Student: The site on this bacterial DUF559 domain-containing protein is crowded with arginine and lysine. How does a binder accommodate so much positive charge alongside a little exposed hydrophobic surface?

The target is: MHNHKHLEERRKELRKSLTPAEASLWKSLQRKQLKNRKFRRQHSINNFIVDFYCASEKLIVELDGAVHLDFAQQNYDYERTQILENLGFRIIRFENKLIFENLPEVLENIASHFKD

The starting minibinder, 94 residues long, is: DSVYADVAEFLNDPGPTYGNVEDDMKEMRDAGFDEELVQEFEEGQIRKLLSPLSPEIERRLAELRARLAEVVERGGPPEEFLAIFREYVAVLLE

A model of the two together, with the target as the first chain:
């Protein structure tokens, strides 16, 4: 079997698409554009996938869509938040609409959480 | 603060996603890494994401990561970093 074909199929299986809001924010976070801080997207921390993560600041940035949550999902989100905060991470959340309506304000808010 | 410090740091990622691998490859290309090395790195990381590595391989990789970090810390020459990094990738592909 051709090696490139096998690898290409694996890439497709592993790829997780960014939402439009995630893609927009990533364009401004990548390459240390925000005050020289390295962000990673869709990163694994303690087996949870987080939207964006800056290791040097232990800062997690999450984008929330308008979603109707059932009780089980709400309990999972609470436990996840408790675990991550107990490990010393700070979590901030933005509605997806804010990414499109006022990205400069979002970036300023993120940067205001940097330690210095 | 060097590009090699950034590369050494992302090797310590305990749980990358494939999106992280793609981002790392872009950083390697921007830093001038040889494209064949970048592609071998990708193949190794994809294998790791799909199947756990043996404890022996994990120990060898950890030793190589420590060597890479030491080179960065003392400001060692790029050719020394790259030689160790090529060994790291070769171990990933075993």
């Amino acid at each position: 079997m051709h090696n490139h074909k096998h690898l290409e199929e694996r890439r497709k299986e592993l790829r997780k698409s960014l939402t439009p809001a995630e893609a927009s924010l990533w364009k401004s976070l990548q390459r240390k554009q925000l005050k020289n801080r390295k962000f990673r997207r869709q990163h694994s921390i303690n087996n949870f996938i987080v939207d964006f993560y800056c290791a040097s600041e232990k800062l997690i940035v999450e984008l929330d869509g308008a979603v109707h949550l059932d009780f089980a999902q709400q309990n999972y989100d609470y436990e996840r938040t408790q675990i991550l905060e107990n490990l010393g991470f700070r979590i901030i959340r933005f509605e997806n609409k804010l990414i499109f309506e006022n990205l400069p304000e979002v970036l300023e808010n993120i940067a205001s959480h940097f330690k210095d | 603060d060097s590009v090699y410090a950034d590369v050494a740091e992302f090797l310590n990622d305990p749980g990358p996603t494939y999106g992280n691998v793609e981002d790392d490859m872009k950083e390697m290309r921007d830093a001038g890494f040889d494209e064949e090395l970048v592609q071998e790195f990708e193949e190794g990381q994809i294998r790791k994401l799909l199947s756990p590595l043996s404890p022996e391989i994990e120990r060898r990789l950890a030793e190589l990561r420590a060597r890479l970090a030491e080179v960065v810390e003392r400001g060692g020459p790029p050719e020394e970093f790259l030689a160790i990094f090529r060994e790291y990738v070769a171990v990933l592909l075993e």

Tutor: Each trial probes that by mutating the parent, the best design so far. All structures and outcomes here are computed, so experiments might tell a different story.

Student: Take E22Y with E42S. Binder E22, in helix 2, forms salt bridges with target R15 and R41; E42, in helix 3, pairs with target R11.

Tutor: The pair ranks worse, and the model cannot place the binder reliably. Losing charges that complement arginines is the likely cost, though neither mutation is isolated.

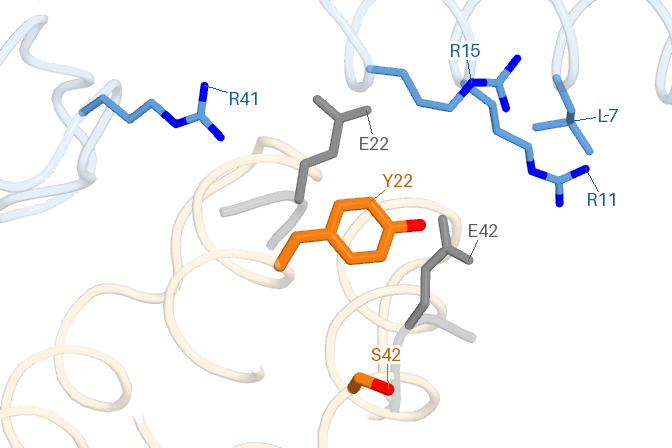
E22Y and E42S near target L7, R11, R15 and R41, with old side chains gray, new ones orange and target residues blue. Each close-up shows one of several predicted models, with close polar atoms joined by dashes; the text goes by what most predictions agree on, which may be fewer bonds.

Student: What about E27R with I46V? In helix 2, E27 pairs with target K38, while I46 in helix 3 rests against target L7, R10 and L14.

Tutor: Predicted binding is much weaker, with no trustworthy pose. Arginine may repel the lysine and valine may cover less surface, but their shares are unknown.

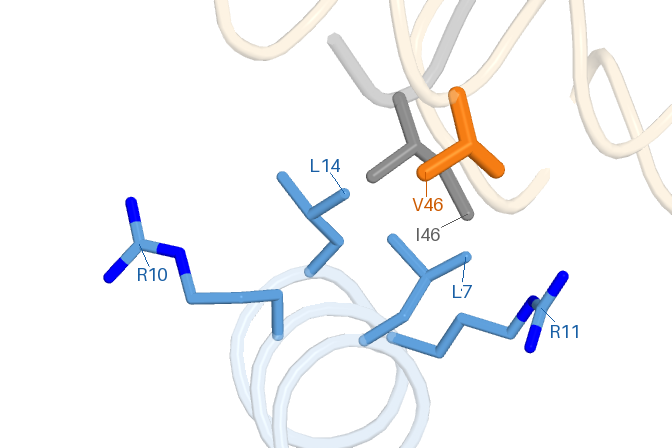
I46V beside target L7, R10, R11 and L14.

Student: And G15N? That loop glycine has no steady contact with the target.

Tutor: It ranks far better and becomes the parent. N15 only grazes target S44, while binder D1 gains hydrogen bonds to target K32 and the backbone of K38. Replacing flexible glycine may steady the loop, but the local contact hardly explains so large a gain.

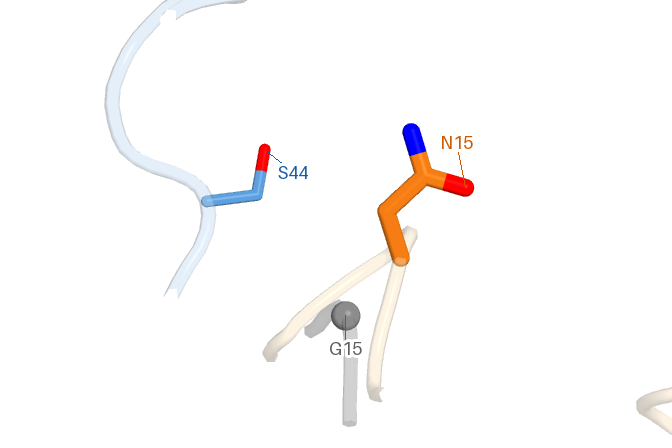
G15N beside target S44.

Student: Next door is P16V. The proline also lacks a steady target contact.

Tutor: Predicted binding is far weaker. The pose shifts: V16 meets target Y53, binder N15 reaches target N46, L87 and F89, and binder D1 leaves target K38 and S56. Proline's ring probably holds the loop in a useful shape.

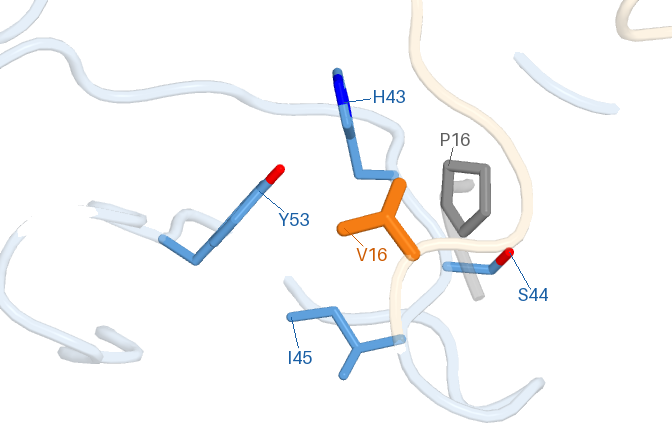
P16V with target H43, S44, I45 and Y53, the old binder overlaid on the new pose.

Student: How about N15M with L50Y? N15 brushes target S44, and L50 in helix 3 lies against target R10 and L14.

Tutor: That ranks worse. Both keep those contacts, and Y50 adds a hydrogen bond to target E13, but binder D1 loses target K38 and S56. With contacts both gained and lost, the cause is unclear.

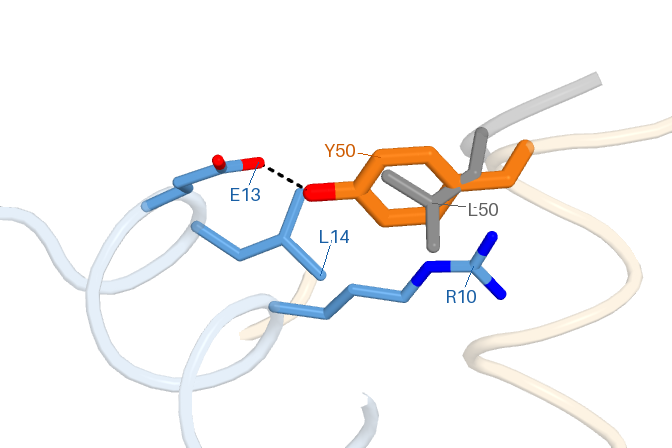
L50Y beside target R10, E13 and L14.

Student: E42D shortens the acid paired with target R11. What happens?

Tutor: The ranking is about the same, so the parent stays. D42 keeps the salt bridge, suggesting that the flexible arginine can meet either length.

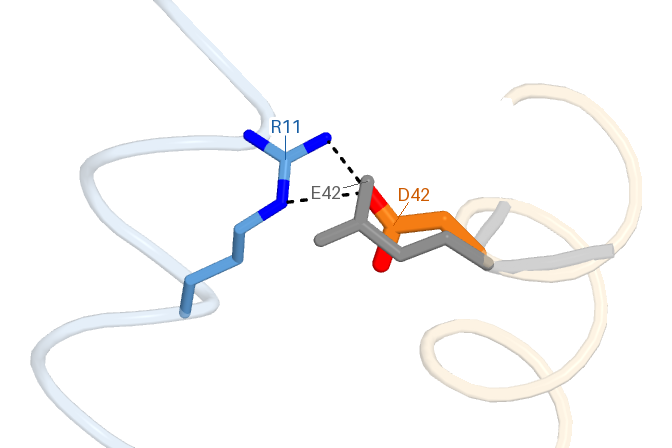
E42D beside target R11.

Student: Consider D1E with E27D. At the binder's N-terminus, D1 contacts target K32, K38 and S56; E27 now pairs with both of those lysines.

Tutor: Predicted binding is weaker. E1 retains only its backbone hydrogen bond to target K32, and D27 pairs only with target K38. Charge is conserved, so altered reach is the likelier cause.

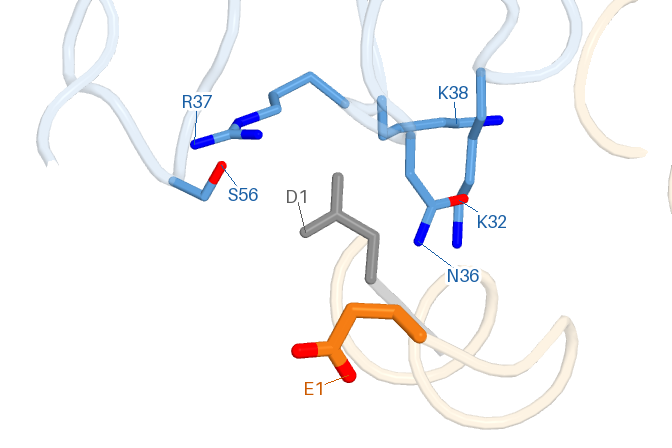
D1E among target K32, N36, R37, K38 and S56.

Student: What does D23W do? In helix 2, D23 sits against target W26 and forms a salt bridge with R41.

Tutor: It ranks far worse, and no dependable pose emerges. Tryptophan removes the charge and probably crowds a space suited to a small acid.

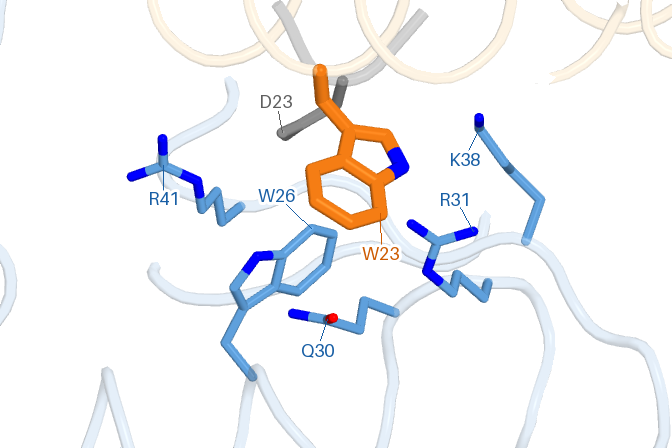
D23W among target W26, Q30, R31, K38 and R41.

Student: And G19A, where a helix 2 glycine just brushes target R41?

Tutor: Predicted binding is stronger, and the mutation is carried forward. A19 nestles against target R41 and Q42. Binder N15 and T17 gain hydrogen bonds to target S44 and the Q42 backbone, respectively, although binder D1 loses contacts. The methyl group plausibly fills a small gap while stabilizing the helix.

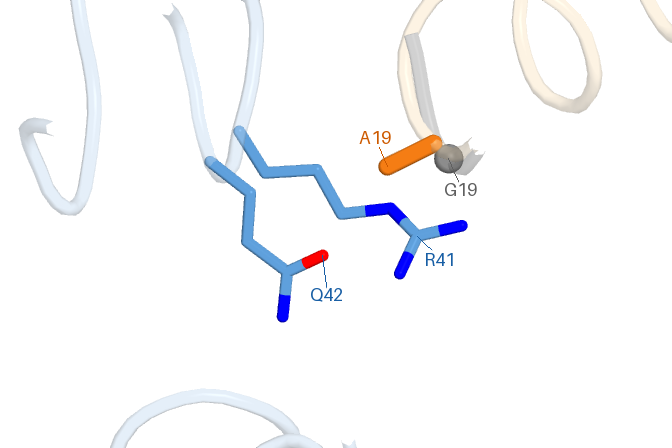
G19A beside target R41 and Q42.

Student: What about E27D alone? In this parent, E27 pairs with target K38.

Tutor: Predicted binding is essentially unchanged, and E27 stays. Aspartate keeps the salt bridge. That hints that D1E caused the earlier pair's loss, though the parent differed then.

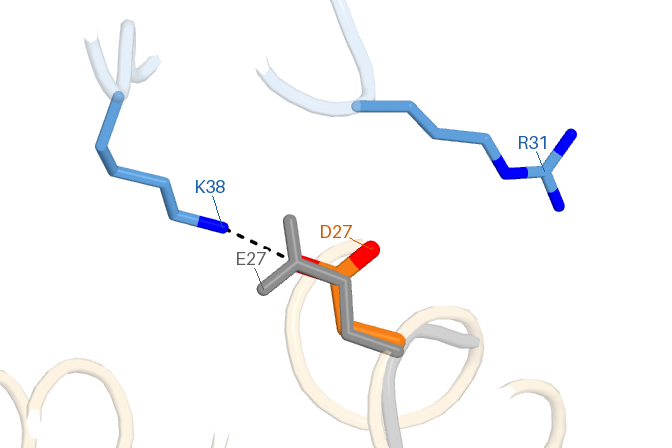
E27D beside target R31 and K38.

Student: Now N20S, in helix 2. N20 hydrogen-bonds to target H43 and the backbone of R41.

Tutor: This ranks much worse. S20 merely skims target R40, and binder N15 loses its hold on target S44. Serine is probably too short to span the partners that the amide links.

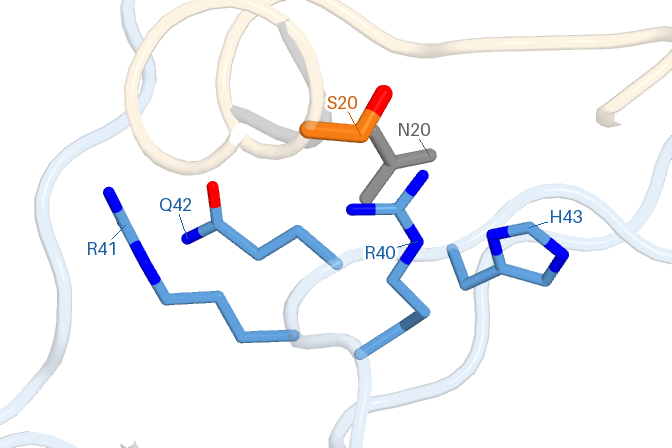
N20S beside target R40, R41, Q42 and H43.

Student: In the same helix, how do D24Q and K26P fare? D24 forms salt bridges with target K38 and R40, and K26 lightly contacts target R31.

Tutor: Together they rank better, giving a new parent. Q24 hydrogen-bonds to target R40, which also gains a salt bridge from binder E9, while P26 grazes target R31. Removing lysine may ease repulsion enough to offset proline's usual strain in a helix, but neither mutation can be credited alone.

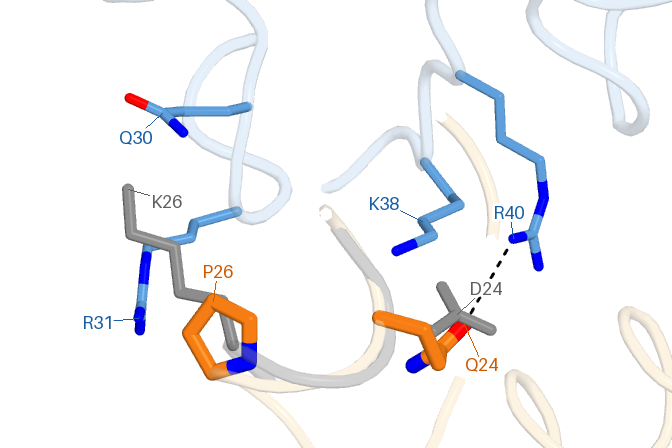
D24Q and K26P near target Q30, R31, K38 and R40.

Student: What of E22W, replacing the acid between target R15 and R41?

Tutor: Predicted binding becomes far weaker. W22 makes only glancing contact with target L14 and R41, so aromatic bulk seems a poor substitute for the salt bridges.

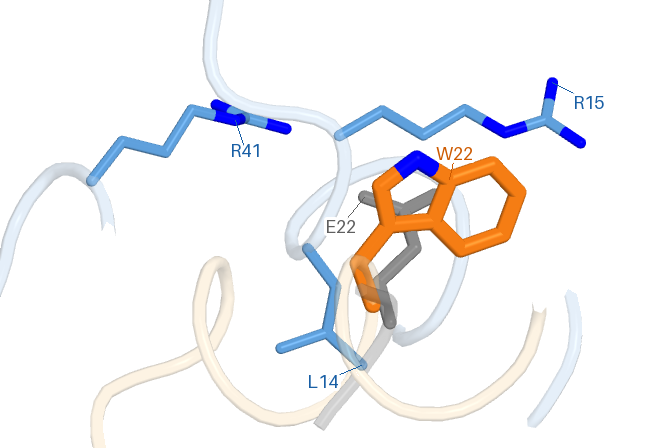
E22W beside target L14, R15 and R41.

Student: Suppose Y18F joins I46V. Y18, in helix 2, lies against target R11, L14 and R15, and I46 against target R10 and L14.

Tutor: The combination ranks worse. F18 keeps only target L14, and V46 has no steady contact. Trimming both side chains probably loosens the packing here, although their effects cannot be separated.

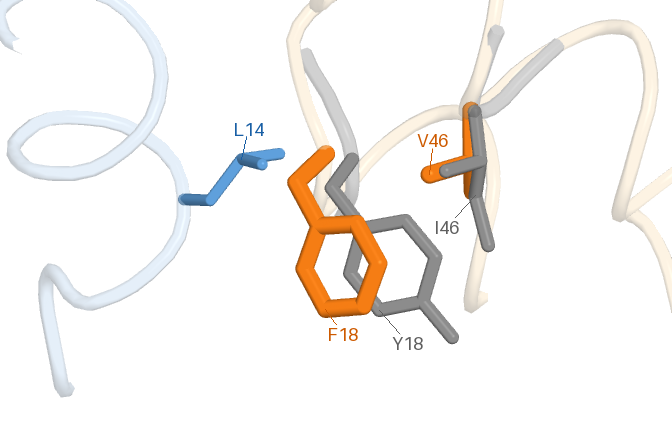
Y18F and I46V around target L14, the old binder overlaid on the new pose.

Student: And E22R, again at the partner of target R15 and R41?

Tutor: It ranks far worse. R22 finds no steady partner, and binder Y18 and E42 lose target R11. Repulsion may contribute, but tyrosine, tryptophan and arginine all lack the negative charge, which looks like the common problem.

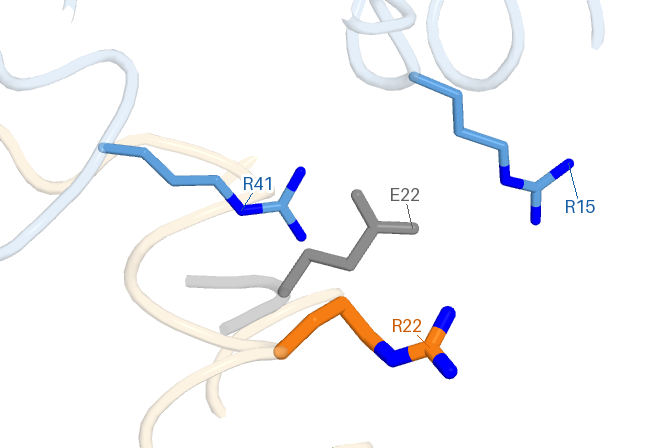
E22R beside target R15 and R41.

Student: How about N15Q with L49V? N15 hydrogen-bonds to target S44, and L49 in helix 3 leans on target L14.

Tutor: They rank about level with the parent, which is kept. Q15 brushes target S44 and N47, and V49 skims target L14, while binder F10 and E27 gain contacts with target R40 and R31. Those gains may compensate, or the original contacts may matter little.

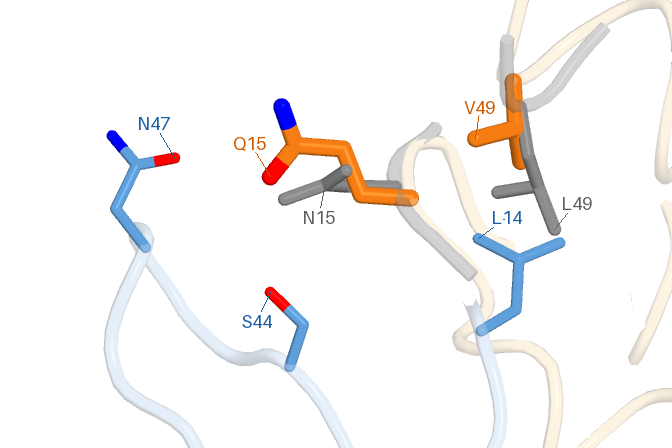
N15Q and L49V with target L14, S44 and N47.

Student: What follows from P26Y? The proline only grazes target R31.

Tutor: Weaker predicted binding. Y26 makes no steady contact, and binder Q24 loses its hydrogen bond to target R40. Tyrosine is uncharged too, so proline may offer something beyond removing lysine, perhaps a local backbone shape.

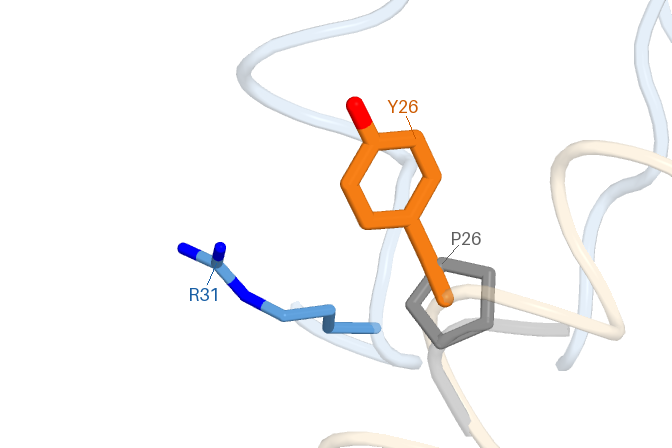
P26Y beside target R31.

Student: And E9D, shortening the helix 1 acid that pairs with target R40?

Tutor: The ranking hardly moves, and E9 stays. D9 loses the salt bridge and only brushes that arginine, suggesting that this bridge contributes little.

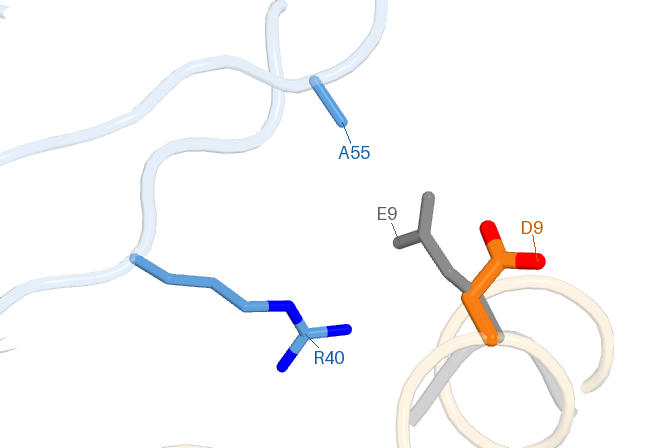
E9D near target R40 and A55.

Student: Also in helix 1, what about D6Q? D6 pairs with target K32, rests against K38 and hydrogen-bonds through its own backbone to R40.

Tutor: Predicted binding is weaker. Q6 touches and hydrogen-bonds to target K38, but the other contacts disappear. A neutral amide apparently cannot replace the acid among these lysines.

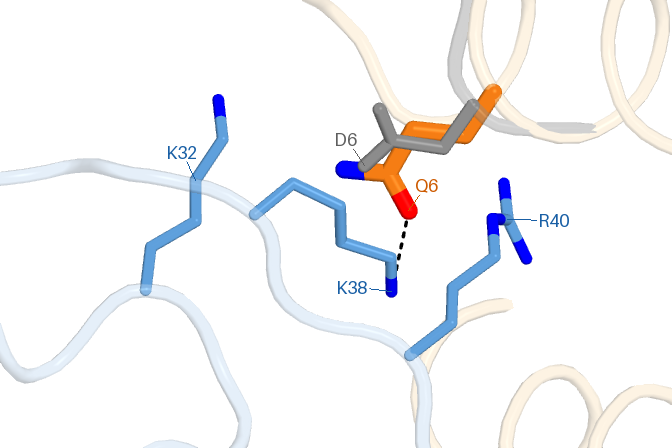
D6Q beside target K32, K38 and R40.

Student: Which design is best overall?

Tutor: The one carrying G15N, G19A, D24Q and K26P. It ranks far better than the start, and its interface is predicted with confidence.

Its sequence is: DSVYADVAEFLNDPNPTYANVEDQMPEMRDAGFDEELVQEFEEGQIRKLLSPLSPEIERRLAELRARLAEVVERGGPPEEFLAIFREYVAVLLE

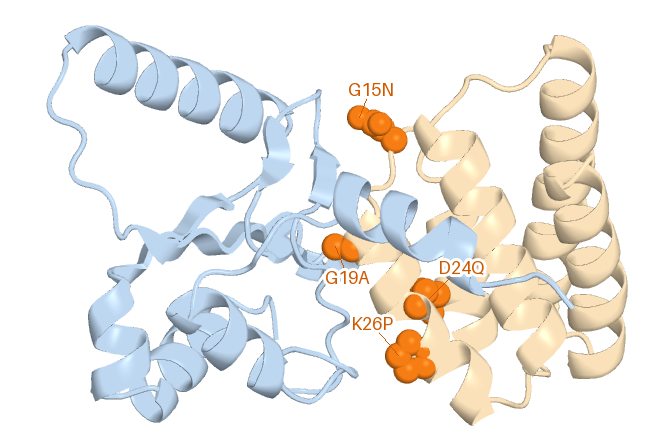
The final complex, with the target pale blue, the binder pale orange and side chains that differ from the start as orange spheres.

Student: So what does this target want from a binder?

Tutor: The predictions favor well-placed acids: binder E22 between target R15 and R41, binder D23 against target W26 and R41, and binder D6 by target K32. Either acid serves at binder positions 9, 27 and 42. Around target L14, they favor keeping binder Y18, I46 and L50, though that evidence comes from paired mutations.

Shape appears to matter too. In the binder, the predictions favor an amide at 15, proline at 16, alanine at 19, asparagine at 20, and Q24 together with P26. They argue against aromatics at 22, 23 or 26, positive charge at 22, a neutral residue at 6, and shortening the side chain at 20.